# A minibinder against a glyoxylase-like hydrolase

The site on this glyoxylase-like metal-dependent hydrolase (beta-lactamase superfamily II) from Verrucomicrobiaceae posed a mixed chemical problem. Built mostly from loops, it presented aromatic and aliphatic side chains alongside charged ones, so a binder had to cover greasy surface without stranding charges away from water.

Target sequence: MTSPSSTVSLCAVEGIQRFEGGYLLTNSYLIATPTGGHLMIDAPIDADQWLDERGILPGALLLTHQHFDHVMSAAAIAARGVPVYAWNPFARELTLEEVVRQWGMPFDVTPYTVDHPLEGQTTLELEGLNFDLLHVPGHSTDSVVFHLPSHHLMFAGDTLFHGSTGRGDLPGGDMEVLCRGITEKLYPLPENTRVLPGHGGATTIGLERQSNGVVRAPS

Starting minibinder, 91 residues: MFYYEVKFFVRYFGERAREEGDEELEESYRRLKRLFEEADRRPLSPERRRELDRLFEEFLRLLGRFMPGLEGFPERIREFYEDAKRADGFR

The predicted pose of the binder on its target:
Amino acid sequence: MTSPSSTVSLCAVEGIQRFEGGYLLTNSYLIATPTGGHLMIDAPIDADQWLDERGILPGALLLTHQHFDHVMSAAAIAARGVPVYAWNPFARELTLEEVVRQWGMPFDVTPYTVDHPLEGQTTLELEGLNFDLLHVPGHSTDSVVFHLPSHHLMFAGDTLFHGSTGRGDLPGGDMEVLCRGITEKLYPLPENTRVLPGHGGATTIGLERQSNGVVRAPS
Amino acid sequence: MFYYEVKFFVRYFGERAREEGDEELEESYRRLKRLFEEADRRPLSPERRRELDRLFEEFLRLLGRFMPGLEGFPERIREFYEDAKRADGFR
């Protein structure tokens, strides 16, 4: 489907604000919680300033993966006492900053501590929200999808995009693994599950399962 | 919709071109940006796709002049561009 509804209406989900930051136009999401607080998904450049402008201190920062563009503000946010959740502890090789430096783009991630490594967990309860955790490597080794079944949405990072996927040919990547993870773990989710990606506009599992040109539904 | 790494490279170096006063590369970026925005809204016609291809090649040529010390980098960006076209289901 080529309708604008997948881009606009899905991003306007009640209680979710999107910040798009940095040269990669990286999405981060601020989720209002039942407890009256907020959770933050990813931390691109200037996400910390964006939070300051709103006077919001989130109760946690959840990282879909640790490529540089998703974590440039993570240290700044963590320094405010915000606990960091990610599949694996921080490691500089996960950021790929050296790869892009060789391409003339000298990004430098300030190190932070992942207070709550999630590897091996299948669920996460924070501030009244219950996430299913889906490890979907292949774009990065540490990619995790935060699925919120009660809200019919998931924060997919760079695993699944409208009409596309993340790349599987950078260090830590494997395109066959990524496509298998999408077909085995994401496509079985309900068709109306909204996909809030790390870049670009929202989509749904149903739309991508039907029409995604990179990863096809199993026959 | 295009793979976001291609849009990143174009944006990053387009903004650098503005900051450093390279008007040709900056204008090339602005032309590409308009087509990327059009493609984000709906599939491009074959004519617009050919225009996108032409503008992308011009951008790479200008980028090579802008960054002469990064041998092979324009070819790497071209590879990302071709991958994005394949992911979109068009050639």
């Amino acid at each position: 489907m080529t309708s604008p509804s997948s881009t606009v209406s899905l991003c306007a989900v009640e209680g979710i604000q999107r910040f798009e930051g940095g040269y990669l136009l990286t999405n981060s999401y601020l989720i209002a919680t039942p407890t009256g607080g907020h959770l933050m998904i990813d931390a691109p450049i200037d996400a910390d300033q964006w939070l300051d402008e709103r006077g919001i201190l989130p109760g946690a920062l959840l990282l879909t993966h640790q490529h540089f563009d998703h974590v440039m503000s993570a240290a700044a946010i963590a320094a405010r006492g915000v606990p960091v959740y990610a599949w694996n502890p921080f490691a500089r090789e996960l950021t790929l900053e050296e790869v892009v430096r060789q391409w003339g783009m000298p990004f430098d991630v300030t190190p932070y501590t992942v207070d709550h490594p999630l590897e091996g967990q299948t669920t996460l309860e924070l501030e009244g929200l219950n996430f299913d955790l889906l490890h979907v490597p292949g774009h990065s080794t540490d990619s995790v999808v935060f699925h919120l079944p009660s809200h019919h949405l998931m924060f997919a990072g760079d695993t699944l995009f409208h009409g596309s996927t993340g790349r599987g040919d950078l260090p830590g990547g494997d395109m066959e693994v990524l496509c298998r993870g999408i077909t085995e773990k994401l496509y079985p989710l309900p068709e109306n599950t909204r996909v809030l990606p790390g870049h670009g506009g929202a989509t749904t599992i149903g739309l991508e399962r039907q029409s995604n040109g990179v990863v096809r539904a199993p026959s | 919709m295009f793979y976001y790494e291609v849009k990143f490279f174009v944006r990053y170096f387009g903004e650098r071109a503005r900051e450093e006063g390279d008007e040709e590369l900056e204008e090339s970026y602005r032309r590409l940006k308009r087509l990327f925005e059009e493609a984000d809204r709906r599939p491009l016609s074959p004519e617009r796709r050919r225009e996108l291809d032409r503008l992308f090649e011009e951008f790479l040529r200008l980028l090579g002049r802008f960054m002469p010390g990064l041998e092979g980098f324009p070819e790497r960006i071209r590879e990302f561009y071709e991958d994005a076209k394949r992911a979109d289901g068009f050639r």

All structures and binding outcomes here were computed, and none was measured. Each round mutated the incumbent, the best binder so far, and was judged against it.

At the start, binder helix 1 lay against target residues including Tyr23, Met105 and Phe107, while binder helix 4 met target Trp103 and Arg167.

## The binder scaffold and the target's hydrophobic surface

Round 1 concerned Tyr29Ala, and predicted binding improved. Neither side chain at this helix 2 position made steady contact with the target, and binder Arg76 lost its packing against target Trp103. The contacts did not explain the gain. Ala29 was carried forward.

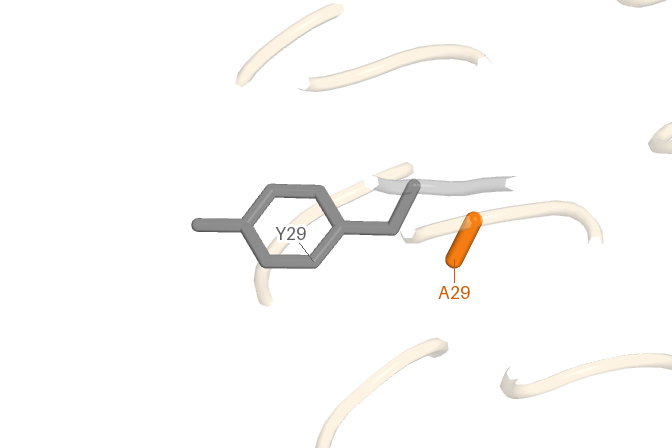
Tyr29Ala, with the old side chain gray and the new one orange; target residues, blue in close-ups, were too distant to draw. Here and below, any dashes link polar atoms that lie close in one sampled model; a bond that most other predictions lack is treated as absent in the text.

With Phe8Met introduced in round 2, predicted affinity fell sharply. The helix 1 phenylalanine had nestled among target Tyr23, Leu24, Met105 and Phe107, and the variant could not be placed reliably on the target. A flexible chain was probably a poor substitute for a flat, rigid ring there. Phe8 stayed.

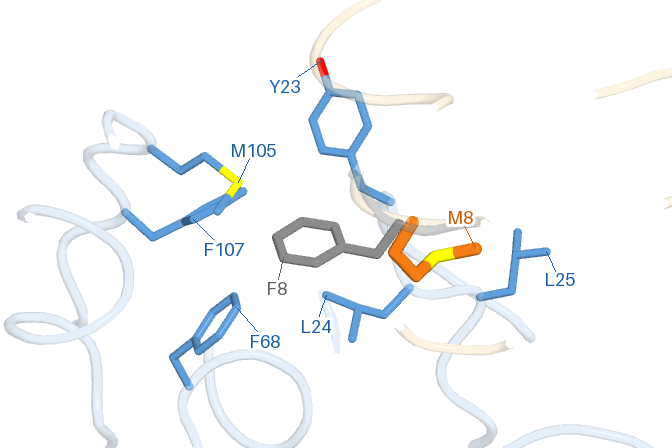
Phe8Met, overlaid on the incumbent's pose, with target Tyr23, Leu24, Met105 and Phe107.

With Phe73Leu in round 3, the binder was predicted to hold the target more firmly. Both residues rested on target Trp103 from helix 4. Relative to the incumbent, binder Glu5 gained a salt bridge to target Arg167, and binder Arg76 and Phe90 gained packing against target Trp103 and Gly213, respectively. The smaller leucine may have let the helix settle better, and it was kept.

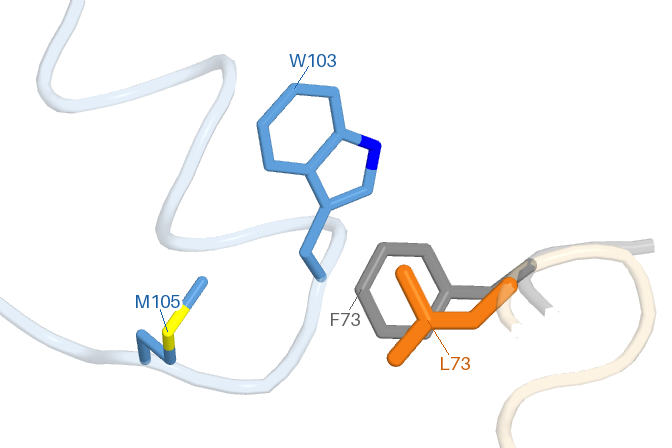
Phe73Leu beside target Trp103 and Met105.

The Glu15Asp variant of round 4 was predicted to gain affinity, and became the incumbent. Both acids, on helix 1, hydrogen-bonded to target Tyr23 and packed against it. The contacts did not distinguish them, though the shorter aspartate may have given up less freedom to make the same bond.

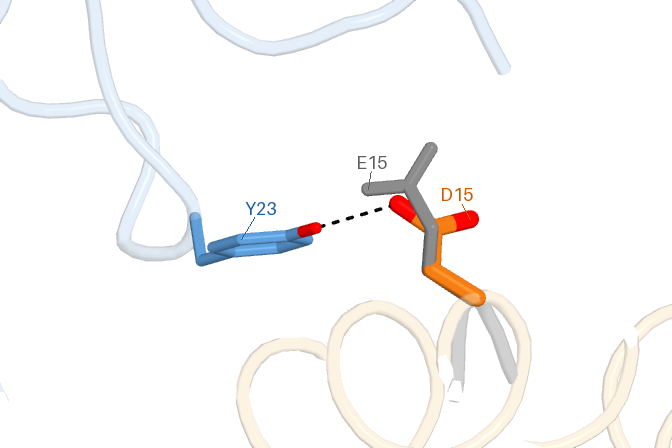
Glu15Asp beside target Tyr23.

Round 5 paired Phe13Met with Leu70Ile, and predicted binding worsened greatly. Binder Phe13 in helix 1 had leaned on target Met105, while binder Leu70, in a loop, had only grazed target Gln102, Trp103 and Gly104. No dependable pose emerged, and the loss could not be assigned to either mutation. Both were dropped.

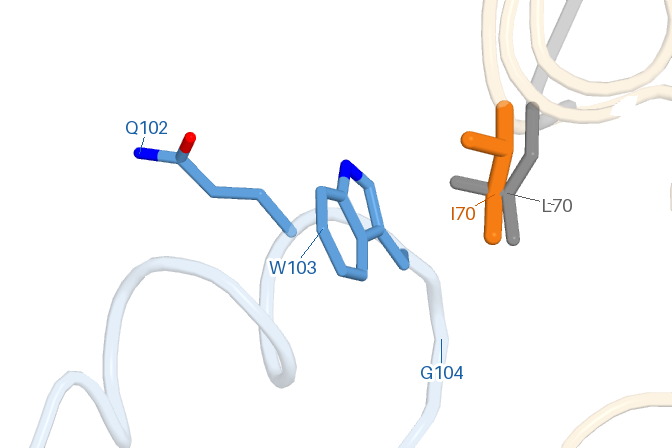
Leu70Ile, overlaid on the incumbent's pose, with target Gln102, Trp103 and Gly104.

## Binder aromatics and the contacts around target Arg167

With Tyr4Trp introduced in round 6, computed affinity fell. The helix 1 tyrosine had touched target Leu24, Phe161 and His199. Tryptophan lost Leu24, although binder Leu70 picked up target Trp103. The larger ring seemed a poorer match for this space, and Tyr4 remained.

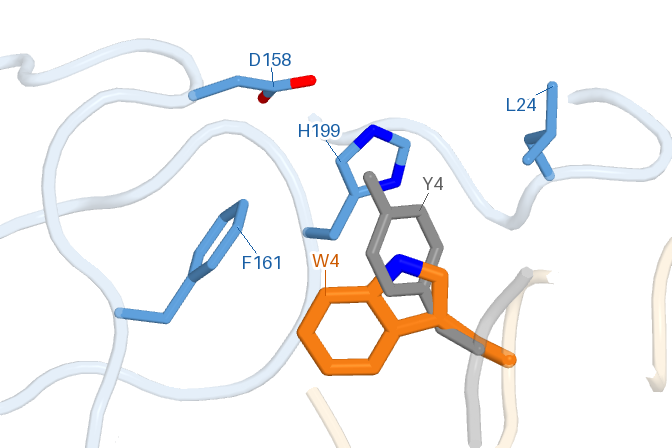
Tyr4Trp among target Leu24, Asp158, Phe161 and His199.

With Phe80Glu in round 7, the modelled binder held the target far less firmly. The helix 4 ring had packed against target Trp103 and Arg167, and glutamate traded this for a salt bridge to that arginine. Binder Asp83 lost its own bridge to Arg167, along with its proximity to the like-charged target Asp169, and binder Phe90 left target Gly213. Exchanging one ion pair for another apparently could not repay the lost packing, so Phe80 stayed.

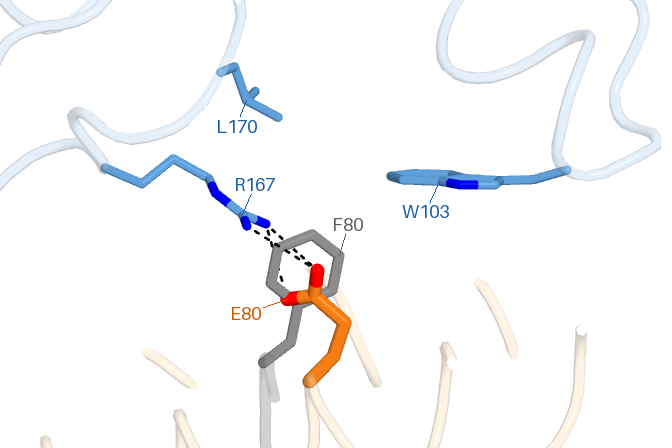
Phe80Glu with target Trp103, Arg167 and Leu170.

The Tyr12Arg variant of round 8 was predicted to lose much affinity, and was set aside. The helix 1 tyrosine had lain against target Tyr23, Met105 and Phe107, whereas the variant's placement was uncertain. A charged group probably suited this largely nonpolar surface poorly.

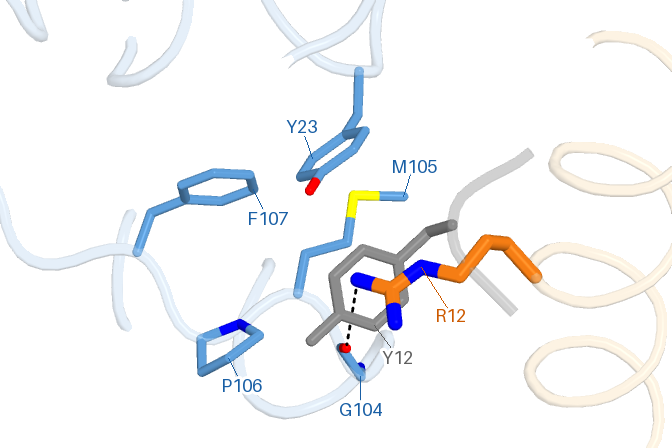
Tyr12Arg with target Tyr23, Met105 and Phe107.

Round 9 concerned Arg76Met, and predicted binding worsened. Methionine preserved the helix 4 contact with target Trp103, but the salt bridge between binder Glu5 and target Arg167 disappeared. That indirect loss may have contributed, since the local contact offered no explanation. The incumbent stood.

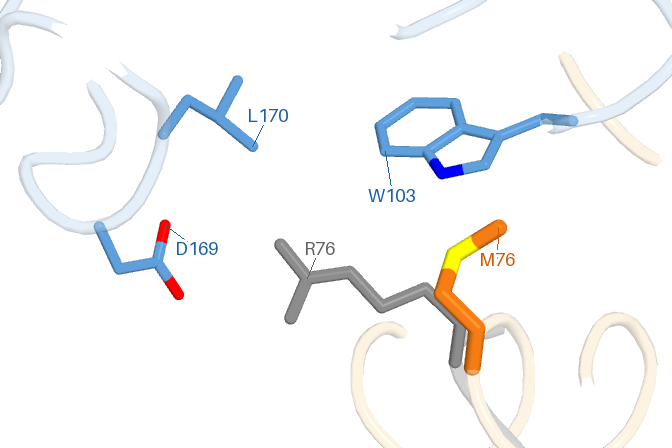
Arg76Met with target Trp103, Asp169 and Leu170.

## The target's Tyr23 loop

With Asp15Val introduced in round 10, predicted affinity fell steeply. Valine still touched target Tyr23 but could not hydrogen-bond to it, which suggested that nonpolar contact alone was insufficient here. Asp15 was retained.

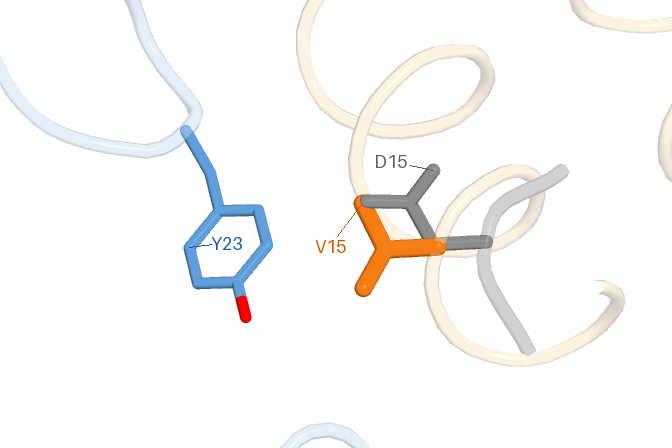
Asp15Val beside target Tyr23.

With Asp15Met and Ala87Trp in round 11, the binder was predicted to hold the target much less firmly. Methionine kept the packing against target Tyr23 and lost the hydrogen bond. In helix 4, binder Ala87 had brushed target Ser164, and tryptophan merely brushed target Val214 instead, while binder Phe90 lost target Gly213. The missing hydrogen bond echoed round 10, but either mutation could have done harm. Neither was kept.

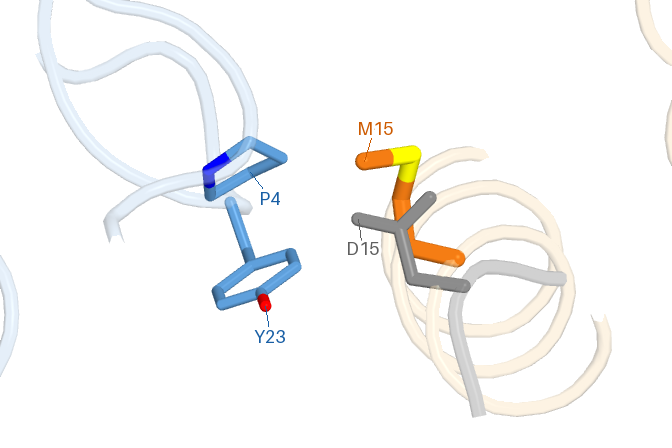
Asp15Met with target Pro4 and Tyr23.

The Phe8Tyr variant of round 12 suffered a large loss of predicted affinity. Tyrosine still met target Tyr23, Leu24, Met105 and Phe107, but the binder shifted. Its Phe9 lost target Trp103, its Tyr12 lost target Met105 and Phe107, and its Glu5 came against Met105. Accommodating a hydroxyl in this hydrophobic pocket probably displaced the neighbouring rings. Phe8 again stayed.

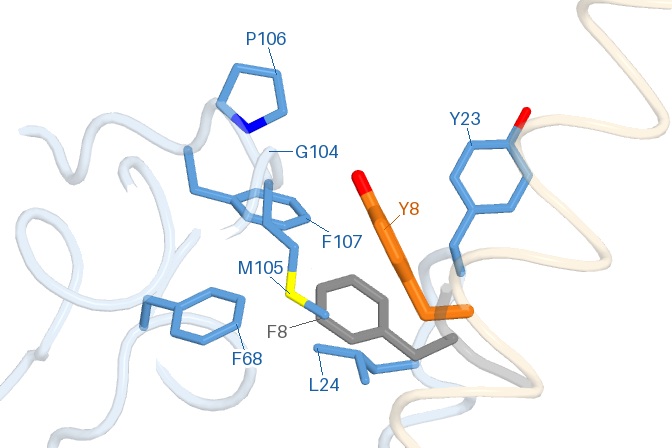
Phe8Tyr among target Tyr23, Leu24, Phe68, Met105 and Phe107.

Round 13 combined Asp15Lys with Leu73Val, and computed binding worsened greatly. Lysine hydrogen-bonded to target Tyr23 but no longer packed against it. Valine still reached target Trp103, while binder Phe90 lost target Gly213. The charge reversal, the shorter hydrophobic side chain or both could have been responsible, and the pair was discarded.

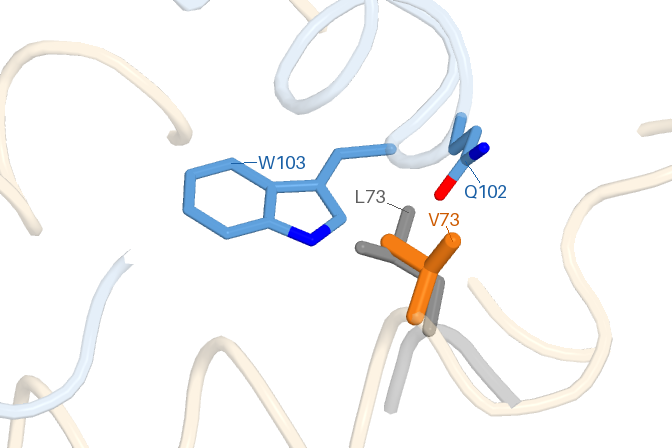
Leu73Val beside target Gln102 and Trp103.

## The surfaces at target His199 and Trp103

With Tyr4Phe introduced in round 14, predicted affinity fell. Phenylalanine retained target Leu24 and His199 but lost Phe161, and binder Phe90 came away from target Gly213. The hydroxyl may have helped position the ring, although no hydrogen bond was seen for it. Tyr4 was retained.

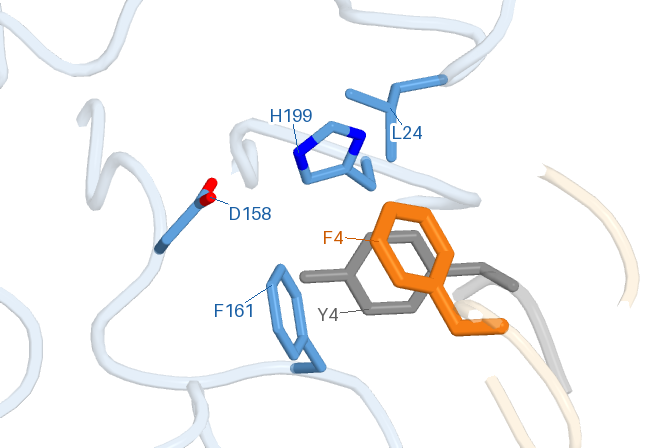
Tyr4Phe among target Leu24, Asp158, Phe161 and His199.

With Phe36Leu and Arg76Val in round 15, the modelled binder held the target more firmly. Position 36 in helix 2 had no steady target contact before or after, and valine preserved the packing against target Trp103. Binder Arg11 gained a hydrogen bond to the backbone of target Gly22, while binder Glu5 stopped packing against target Arg167. Neither mutation could be credited alone, and both were carried forward.

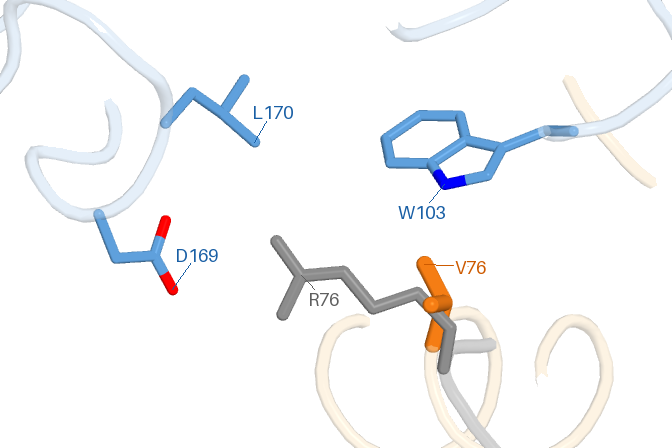
Arg76Val with target Trp103, Asp169 and Leu170.

The round 16 variant, Tyr4Gln with Phe8Met, was predicted to lose a great deal of affinity. Binder Tyr4 had contacted target Leu24, Phe161 and His199, and binder Phe8 had sat among target Tyr23, Leu24, Phe68, Val100, Met105 and Phe107. Without those rings, no reliable binding arrangement was found. Phe8Met alone had been similarly damaging in round 2, so the effect of glutamine remained unknown. The incumbent stood.

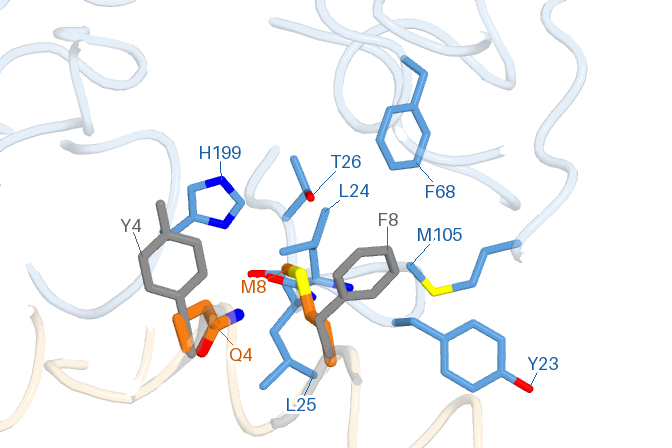
Tyr4Gln and Phe8Met, overlaid on the incumbent's pose, with target Tyr23, Leu24, Phe68, Met105 and His199.

## The whole interface

The best design carried Tyr29Ala, Phe73Leu, Glu15Asp, Phe36Leu and Arg76Val. It ranked far above the start in predicted binding, and its interface was modelled with confidence.

Final sequence: MFYYEVKFFVRYFGDRAREEGDEELEESARRLKRLLEEADRRPLSPERRRELDRLFEEFLRLLGRFMPGLEGLPEVIREFYEDAKRADGFR

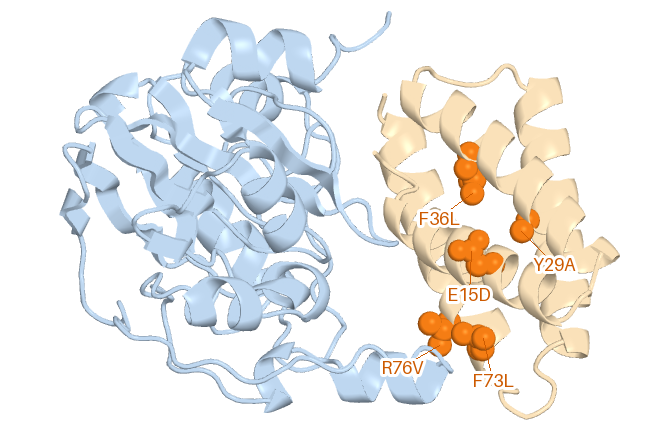
The final complex, with the target pale blue, the binder pale orange and side chains that differ from the start as orange spheres.

The predictions favored an aromatic face on binder helix 1: phenylalanine at position 8 in the hydrophobic pocket, tyrosine at 12 against target Tyr23, Met105 and Phe107, and tyrosine at 4 spanning target Leu24, Phe161 and His199. At binder position 15 they favored a short acid that both packed against and hydrogen-bonded to target Tyr23. On helix 4, they favored Leu73 against target Trp103 and Phe80 across target Trp103 and Arg167. Valine at binder position 76 was supported only together with Leu36, and methionine there fared worse than arginine.

The clearest changes to avoid, by these predictions, were removing or hydroxylating the ring at binder position 8, replacing the rings at 12 or 80 with charged side chains, and making position 15 nonpolar.